Designing a minibinder against a GntR family regulator

The surface covered by this binder was a mostly helical face of a GntR family transcriptional regulator from Actinomycetes, where leucines and a phenylalanine formed a hydrophobic patch bordered by charged and polar side chains. The structures and binding outcomes described here were all computed, not measured.

Target sequence: MTRAARTPSSTSNSAGVIAERLRSSIRNGGLLPGTHLVQEKLATELEVSRIPLREALHTLAAEGLIEVVPQRGMLVAELSHGEIAELFELRLQLEPYLSEEIVRGCRDRDIDALQELADEMRRQGADATVRASLNYEFHQRVYALSERRLTLRFIDQLLHLVEPYSRRWVRSGHDLERIDDEHQQMVDALRNRDAAALRRAITAHVEGGRDHVMAAQRKS

Starting binder, with 63 residues and three helices: SSRVARLMERMAQRVLKNGEGDKEEVKVLMKIAEKAAKSSPASGKPLKSLASVLKEYLEEEES

Predicted starting complex, target first:
Amino acid sequence: MTRAARTPSSTSNSAGVIAERLRSSIRNGGLLPGTHLVQEKLATELEVSRIPLREALHTLAAEGLIEVVPQRGMLVAELSHGEIAELFELRLQLEPYLSEEIVRGCRDRDIDALQELADEMRRQGADATVRASLNYEFHQRVYALSERRLTLRFIDQLLHLVEPYSRRWVRSGHDLERIDDEHQQMVDALRNRDAAALRRAITAHVEGGRDHVMAAQRKS
Amino acid sequence: SSRVARLMERMAQRVLKNGEGDKEEVKVLMKIAEKAAKSSPASGKPLKSLASVLKEYLEEEES
Repeated sequence: MTRAARTPSSTSNSAGVIAERLRSSIRNGGLLPGTHLVQEKLATELEVSRIPLREALHTLAAEGLIEVVPQRGMLVAELSHGEIAELFELRLQLEPYLSEEIVRGCRDRDIDALQELADEMRRQGADATVRASLNYEFHQRVYALSERRLTLRFIDQLLHLVEPYSRRWVRSGHDLERIDDEHQQMVDALRNRDAAALRRAITAHVEGGRDHVMAAQRKS
Repeated sequence: SSRVARLMERMAQRVLKNGEGDKEEVKVLMKIAEKAAKSSPASGKPLKSLASVLKEYLEEEES
């Protein structure tokens, strides 16, 4: 009688699903930048098989979310403040251009869903883990309204890289209120079908994040 | 930095390898990246890397 760990072919056990679970965990703070990744420990904690886990880790390494460092093994990528700022500058060059197409593609149902996400983020207060996940989902849904699939894939990869650092800089109720107001400005621009206002709101929000990261290098 | 530039290069190659890129969208994105690289010293290297990968993709499709 062979003692197999489990029947293969479950969608919860696929390399793609595992990669998304890990990507989400890196994004929301479950796995912090610089964390040492041990495959056996991860397989146990995630309750997944080793082979699809290895494949998922290779996918994340190709995406830049994981680094393989000689003599140190696999780590969640840790970017310098300068590199993080550089990623924000890339966002500023790519994201605001989508505003016209986003407005054209949005429906009231889409705007209502975005309003619910913005309201939920506001209700979460200072819970950085839940806010990071909601923040990613909010931005991803906004940009998905553009229907520019190639550009979206680039933006999505930038968002994956930046989000672990975005939540680290939120330290005060004033910062949270500003961020929540910025999300509301995007929803309001969509309600008004105002692409110029949406472009300005996206630009201000990304600039605010960049500026906060640059200020956050103060450690104590 | 050259690390972010190499990252953008790999990301662009992966996205284009999927094989579903709209040529017109690739041309638009390349033009955006080229223009932005000239006007943004902080992100010039990564944008040049992105533009180069997109240009090479378009040239391969034309031959």

Each candidate was made from the incumbent, meaning the best design so far, and compared with it. A script chose the replacements.

The first candidate changed binder Val15 to Asp and Glu25 to Tyr. Val15, in helix 1, had rested against target Leu150, Arg153 and Phe154. Glu25, in helix 2, had touched target Arg148 and Leu150 and hydrogen-bonded to Thr151 and the backbone of Leu150 and Thr151. The pair was predicted to destabilize the complex severely and was discarded. No reliable binding arrangement emerged. Placing a charge beside hydrophobic residues or removing the hydrogen bonds could each have been responsible.

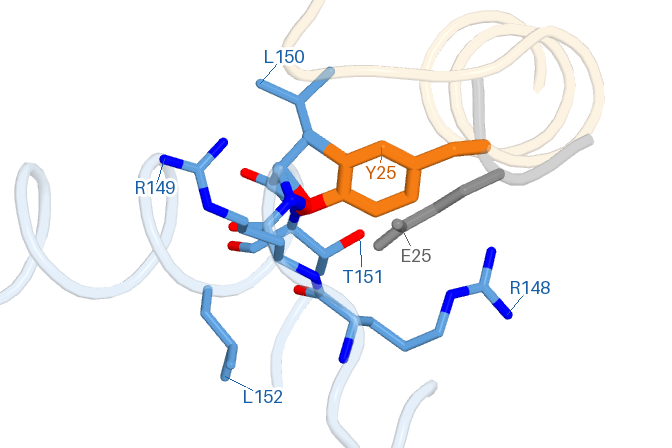
Binder Glu25 to Tyr near target Arg148, Leu150 and Thr151, with the old side chain gray, the new one orange and target residues blue. The close-ups each come from a single predicted structure, whose polar contacts are dashed; the description keeps to bonds found in a majority of the models.

Next came binder Met11 to Ile and Leu47 to Ser. The methionine had contacted target Gln157 and Leu161, and the leucine, in helix 3, target Leu90. Computed binding went down, leaving the incumbent in place. Ile11 lay against target Phe154 and Gln157, Ser47 made no lasting contact, and binder Ser43 and Pro46 also came away from Leu90. Uncovering that leucine was a plausible cost, though neither replacement was tested alone.

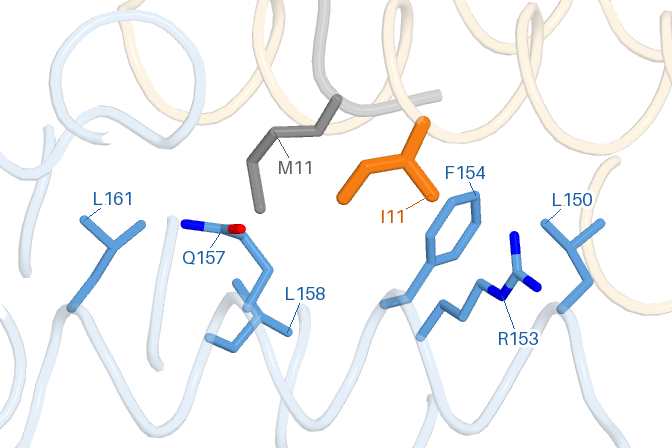
Binder Met11 to Ile near target Phe154, Gln157 and Leu161.

Binder Arg3 to Asn was paired with Ile32 to Val. Arg3 had formed salt bridges with target Glu67 and Glu83, while Ile32 had leaned on target Tyr97. This candidate was expected to reduce affinity and was dropped. The binder shifted, with Asn3 hydrogen-bonding to Glu83 and Val32 meeting target Gln93 and Leu94. Binder Ser1 lost target Glu86 and binder Met8 lost target Leu90, so the cost may have been spread across the interface.

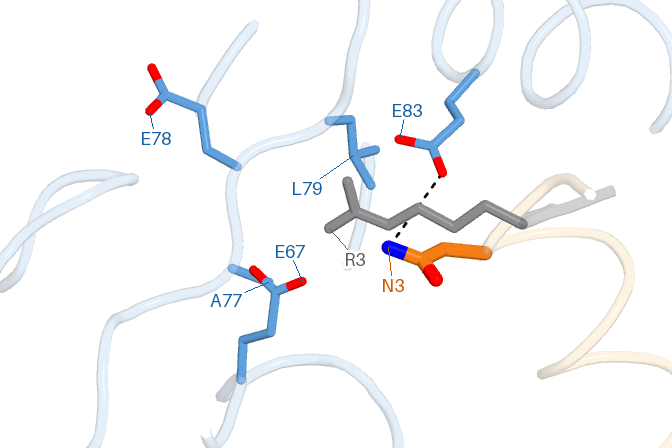
Binder Arg3 to Asn near target Glu67, Glu78 and Glu83.

Binder Val15 to Asn altered the side chain that sat against target Leu150, Arg153 and Phe154. Computed binding went up, and this candidate became the incumbent. Asn15 gave up Leu150 but kept Arg153 and Phe154 and added a hydrogen bond to target Gln157. A neutral amide probably suited this boundary between hydrophobic and polar surface, since it could hydrogen-bond without bringing in the charge of aspartate.

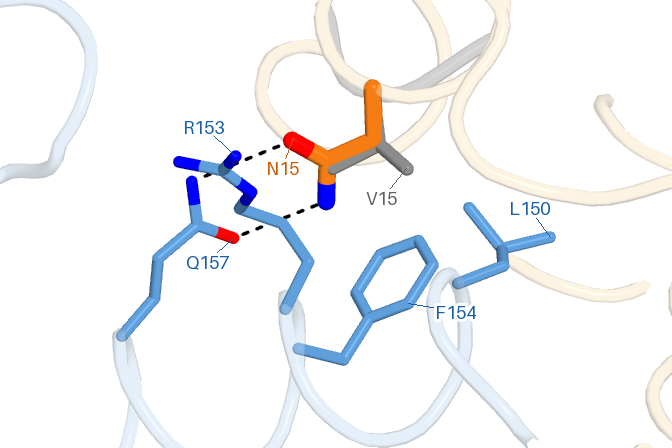
Binder Val15 to Asn near target Leu150, Arg153, Phe154 and Gln157.

The following candidate combined binder Glu20 to Tyr with Ile32 to Pro. Glu20, in a loop, had touched target Leu150 and formed a salt bridge with Arg153, and Ile32 had met target Tyr97. Together they were predicted to destabilize the complex, and neither was kept. Tyr20 lay against Leu150 and Arg153, Pro32 had no stable partner, and binder Asn15 lost target Phe154. Proline lacks a backbone NH and may have distorted helix 2, although the tyrosine could also have contributed.

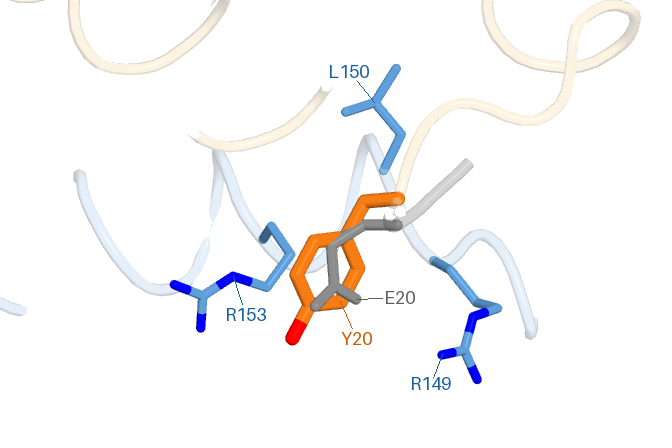
Binder Glu20 to Tyr near target Arg149, Leu150 and Arg153.

Binder Glu25 to Ile was tried alone. In the incumbent, the glutamate lay against target Arg148 and Leu150, hydrogen-bonding to Thr151 and the backbone from Arg149 through Thr151. Computed binding fell sharply, and the replacement was rejected. The binder could no longer be placed with confidence. A carboxylate can accept hydrogen bonds from neighbouring backbone NH groups at once, which neither isoleucine nor tyrosine can reproduce, so Glu25 probably served as an anchor.

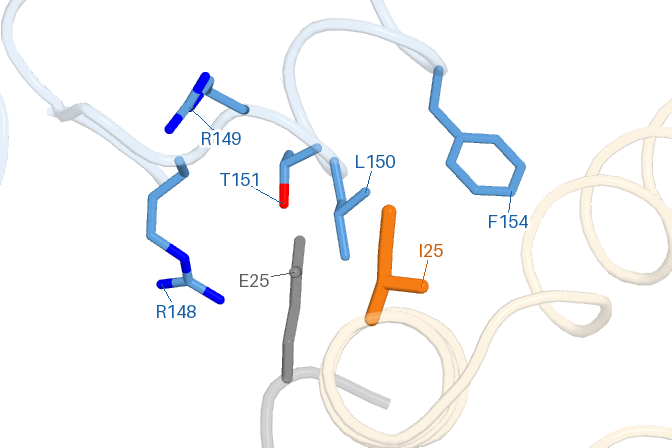
Binder Glu25 to Ile near target Arg148, Arg149, Leu150 and Thr151.

Binder Ser2 to Thr involved a helix 1 residue with no persistent target contact. Expected affinity was essentially unchanged, and the incumbent stayed. Thr2 found no partner either. The salt bridge between binder Glu20 and target Arg153 disappeared, suggesting that it had contributed little.

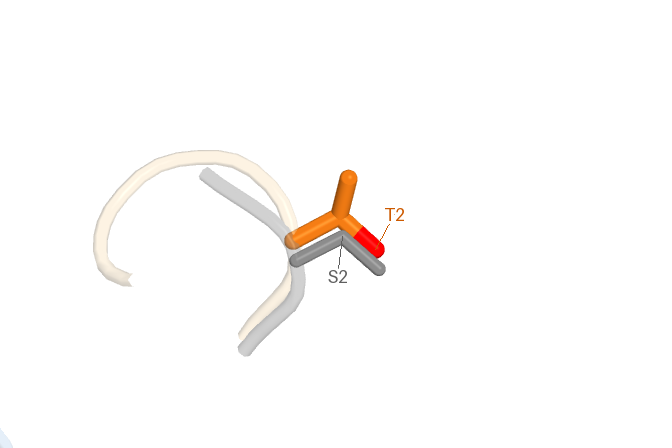
Binder Ser2 to Thr, with no target residue near enough to be drawn.

With binder Ser43 to Gly, the change fell on a loop residue resting on target Leu90. Computed binding held level, so serine was retained. Gly43 only grazed target Glu89, while binder Arg3 gained packing against target Glu83. The small serine contact was apparently dispensable.

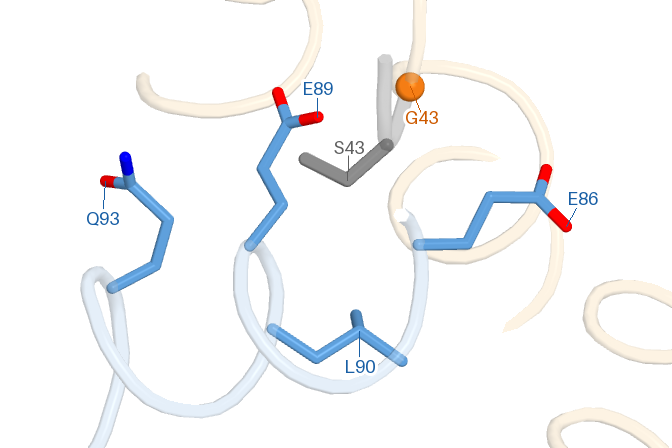
Binder Ser43 to Gly near target Glu89 and Leu90.

Another candidate carried binder Arg3 to Gln and Val26 to Ile. Arg3 had salt-bridged target Glu67 and Glu83 and hydrogen-bonded to the Glu78 backbone, whereas Val26 had just brushed target Leu150. The pair was predicted to leave the stability of the complex about the same and was not adopted. Gln3 scarcely reached Glu83, and Ile26 remained at the fringe of Leu150. Salt bridges at a protein surface compete with water and often yield little, which suggested that their loss alone had not explained the earlier Asn3 candidate.

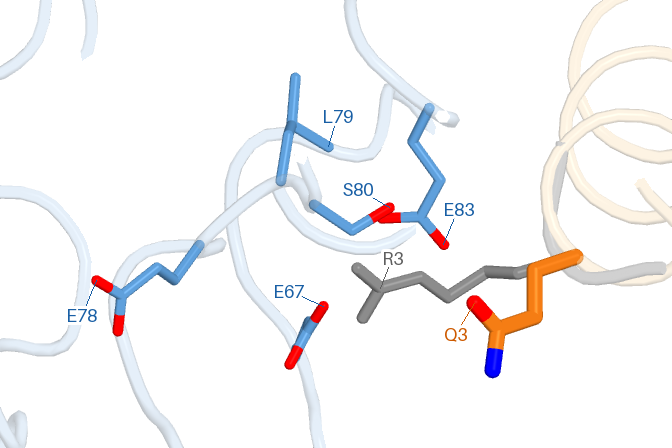
Binder Arg3 to Gln near target Glu67, Glu78 and Glu83.

Binder Leu29 to Ala shortened a helix 2 side chain that lay against target Leu150 and Phe154. It was expected to reduce affinity, and leucine stayed. Ala29 made only glancing contact with target Leu150 and Thr151, and binder Met8 and Asn15 both lost Phe154. The bulk of leucine likely filled space over the hydrophobic patch and helped seat the surrounding side chains.

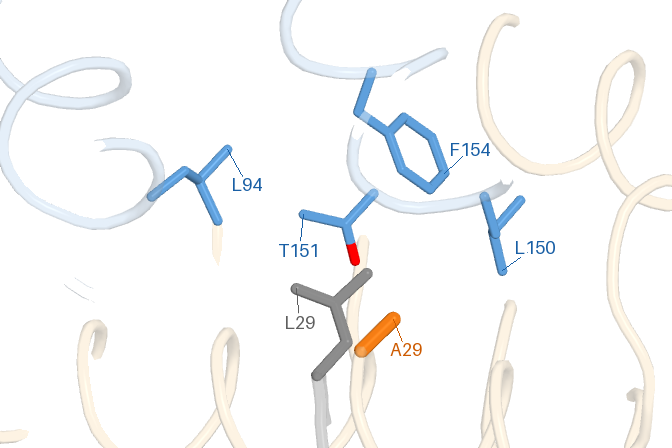
Binder Leu29 to Ala near target Leu150, Thr151 and Phe154.

Binder Met11 to Gln changed a residue that by then contacted target Phe154 and Gln157. Computed binding declined, and the incumbent stood. Gln11 kept both contacts and hydrogen-bonded to Gln157, but binder Asn15 lost its own bond to Gln157 and traded Phe154 for target Leu150. The two binder amides may have competed for the same partner, so a new hydrogen bond was not necessarily a net gain.

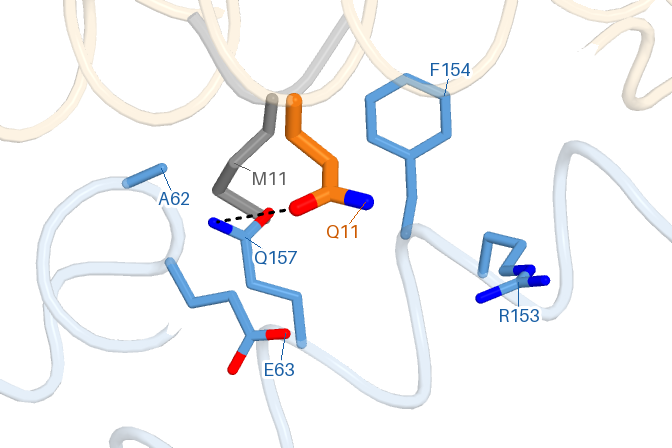
Binder Met11 to Gln near target Arg153, Phe154 and Gln157.

Binder Gly21 to Pro arrived with Ser49 to Ala. The loop glycine had only skimmed target Leu150, and the helix 3 serine had no regular target contact. The combination was predicted to stabilize the complex, and both replacements joined Asn15 in the new incumbent. Pro21 settled against Leu150, while Ala49 stayed off the interface. Binder Asn15 gained a backbone hydrogen bond with target Arg153, which lost its salt bridge to binder Glu20. Proline may have stiffened the loop while adding hydrophobic contact, and alanine may have steadied its helix, but their effects were not separated.

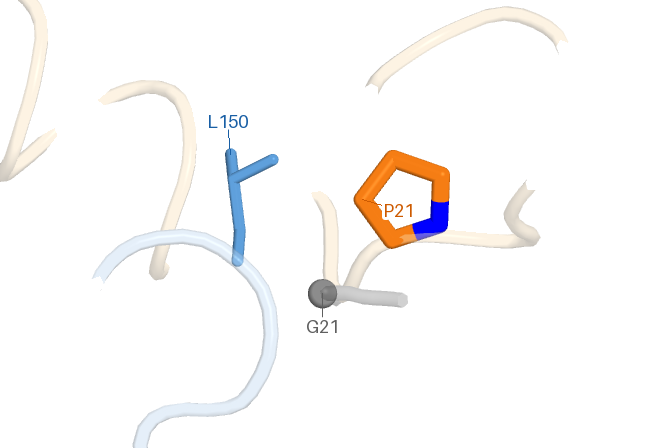
Binder Gly21 to Pro near target Leu150.

Binder Ala12 to Lys and Asn18 to Met were both in helix 1. Ala12 had sat against target Phe154, and Asn18 had lightly touched target Arg153. Expected affinity dropped steeply, and the pair was set aside. Neither new side chain held a target contact. The binder's N-terminal contacts also rearranged, with Ser2 replacing Ser1 as the hydrogen-bond partner of target Glu86. A long, charged lysine probably fitted poorly beside Phe154, though a role for the methionine could not be excluded.

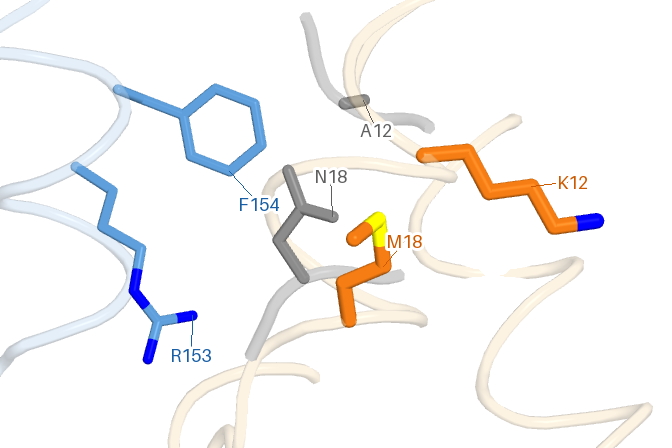
Binder Ala12 to Lys and Asn18 to Met near target Arg153 and Phe154.

Binder Leu47 to Phe enlarged a side chain that touched target Leu90. There was no clear change in computed binding, and leucine was kept. Phe47 reached target Glu89 and Gln93 as well as Leu90. The site seemed to have room for a ring, but little to gain from contact with those polar neighbours.

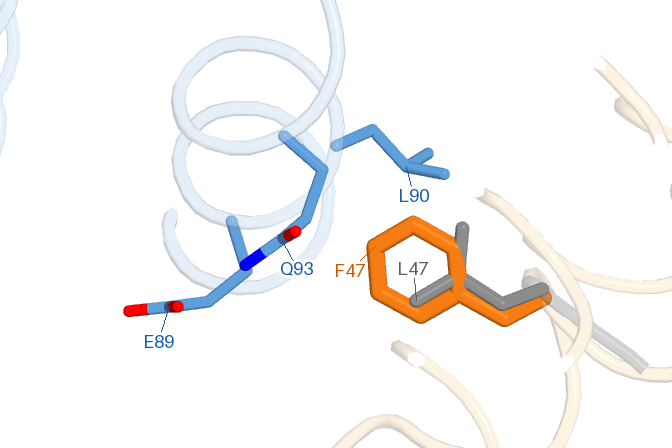
Binder Leu47 to Phe near target Glu89, Leu90 and Gln93.

Binder Val4 to Ile extended a residue lying against target Glu83 and Glu86. It was expected neither to enhance nor to reduce affinity appreciably, and was not carried forward. Ile4 retained those partners and added target Leu87. The contacts did not explain why this brought no benefit.

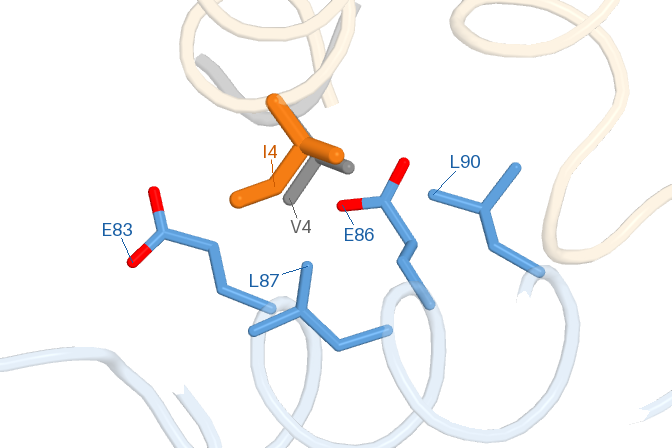
Binder Val4 to Ile near target Glu83, Glu86 and Leu87.

Binder Leu50 to Lys changed a helix 3 residue resting on target Phe154. The replacement was predicted to destabilize the complex greatly, so the incumbent remained. Lys50 still touched Phe154, but binder Arg14 lost target Ala62 and binder Leu16 lost target Leu150. The likely problem was a charge in hydrophobic surroundings, which may also have disturbed the packing of the binder's own helices.

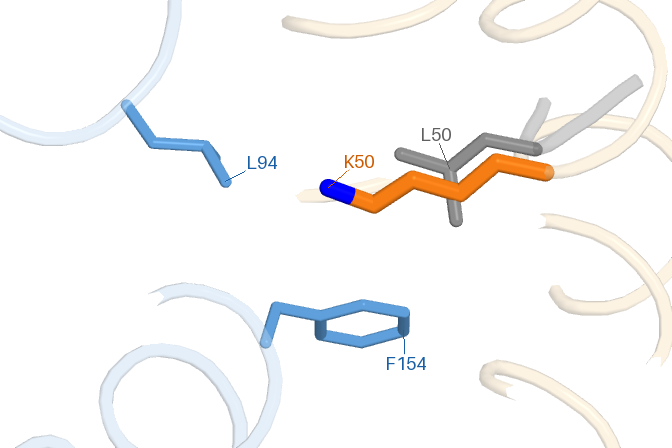
Binder Leu50 to Lys near target Leu94 and Phe154.

The best design overall carried Val15 to Asn, Gly21 to Pro and Ser49 to Ala. Its computed binding was far above that of the starting design, and its interface was predicted with confidence.

Final sequence: SSRVARLMERMAQRNLKNGEPDKEEVKVLMKIAEKAAKSSPASGKPLKALASVLKEYLEEEES

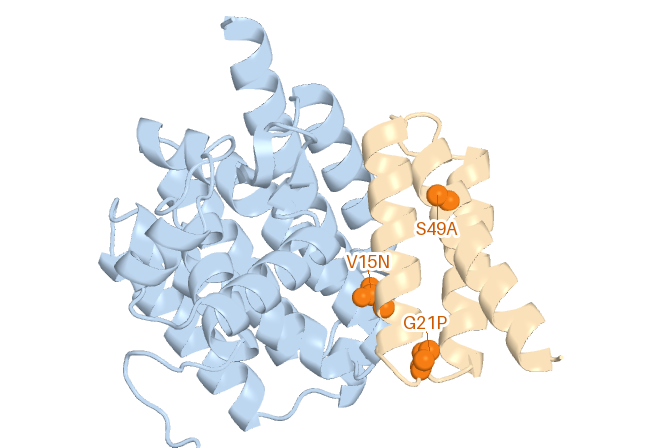
The whole final complex, with the target pale blue, the binder pale orange and the side chains that differ from the start shown as orange spheres.

Taken together, the predictions favored hydrophobic cover over target Leu150 and Phe154, supplied by binder Leu29, Leu50 and Met11, beside a glutamate at binder position 25 that hydrogen-bonded to the target backbone around Leu150 and Thr151. At binder position 15 they preferred asparagine, within reach of target Gln157. Less directly, paired replacements supported a small residue at binder position 12, isoleucine at 32 against target Tyr97, and Pro21 together with Ala49. Either leucine or phenylalanine served at binder position 47, over target Leu90.

The predictions disfavored removing the binder's Glu25 carboxylate, shrinking Leu29, introducing charge beside target Phe154, adding a rival amide near target Gln157 and, more tentatively, putting proline within helix 2. They were largely indifferent to the salt bridges from binder Arg3 and Glu20, and to extra bulk at binder positions 4 and 47.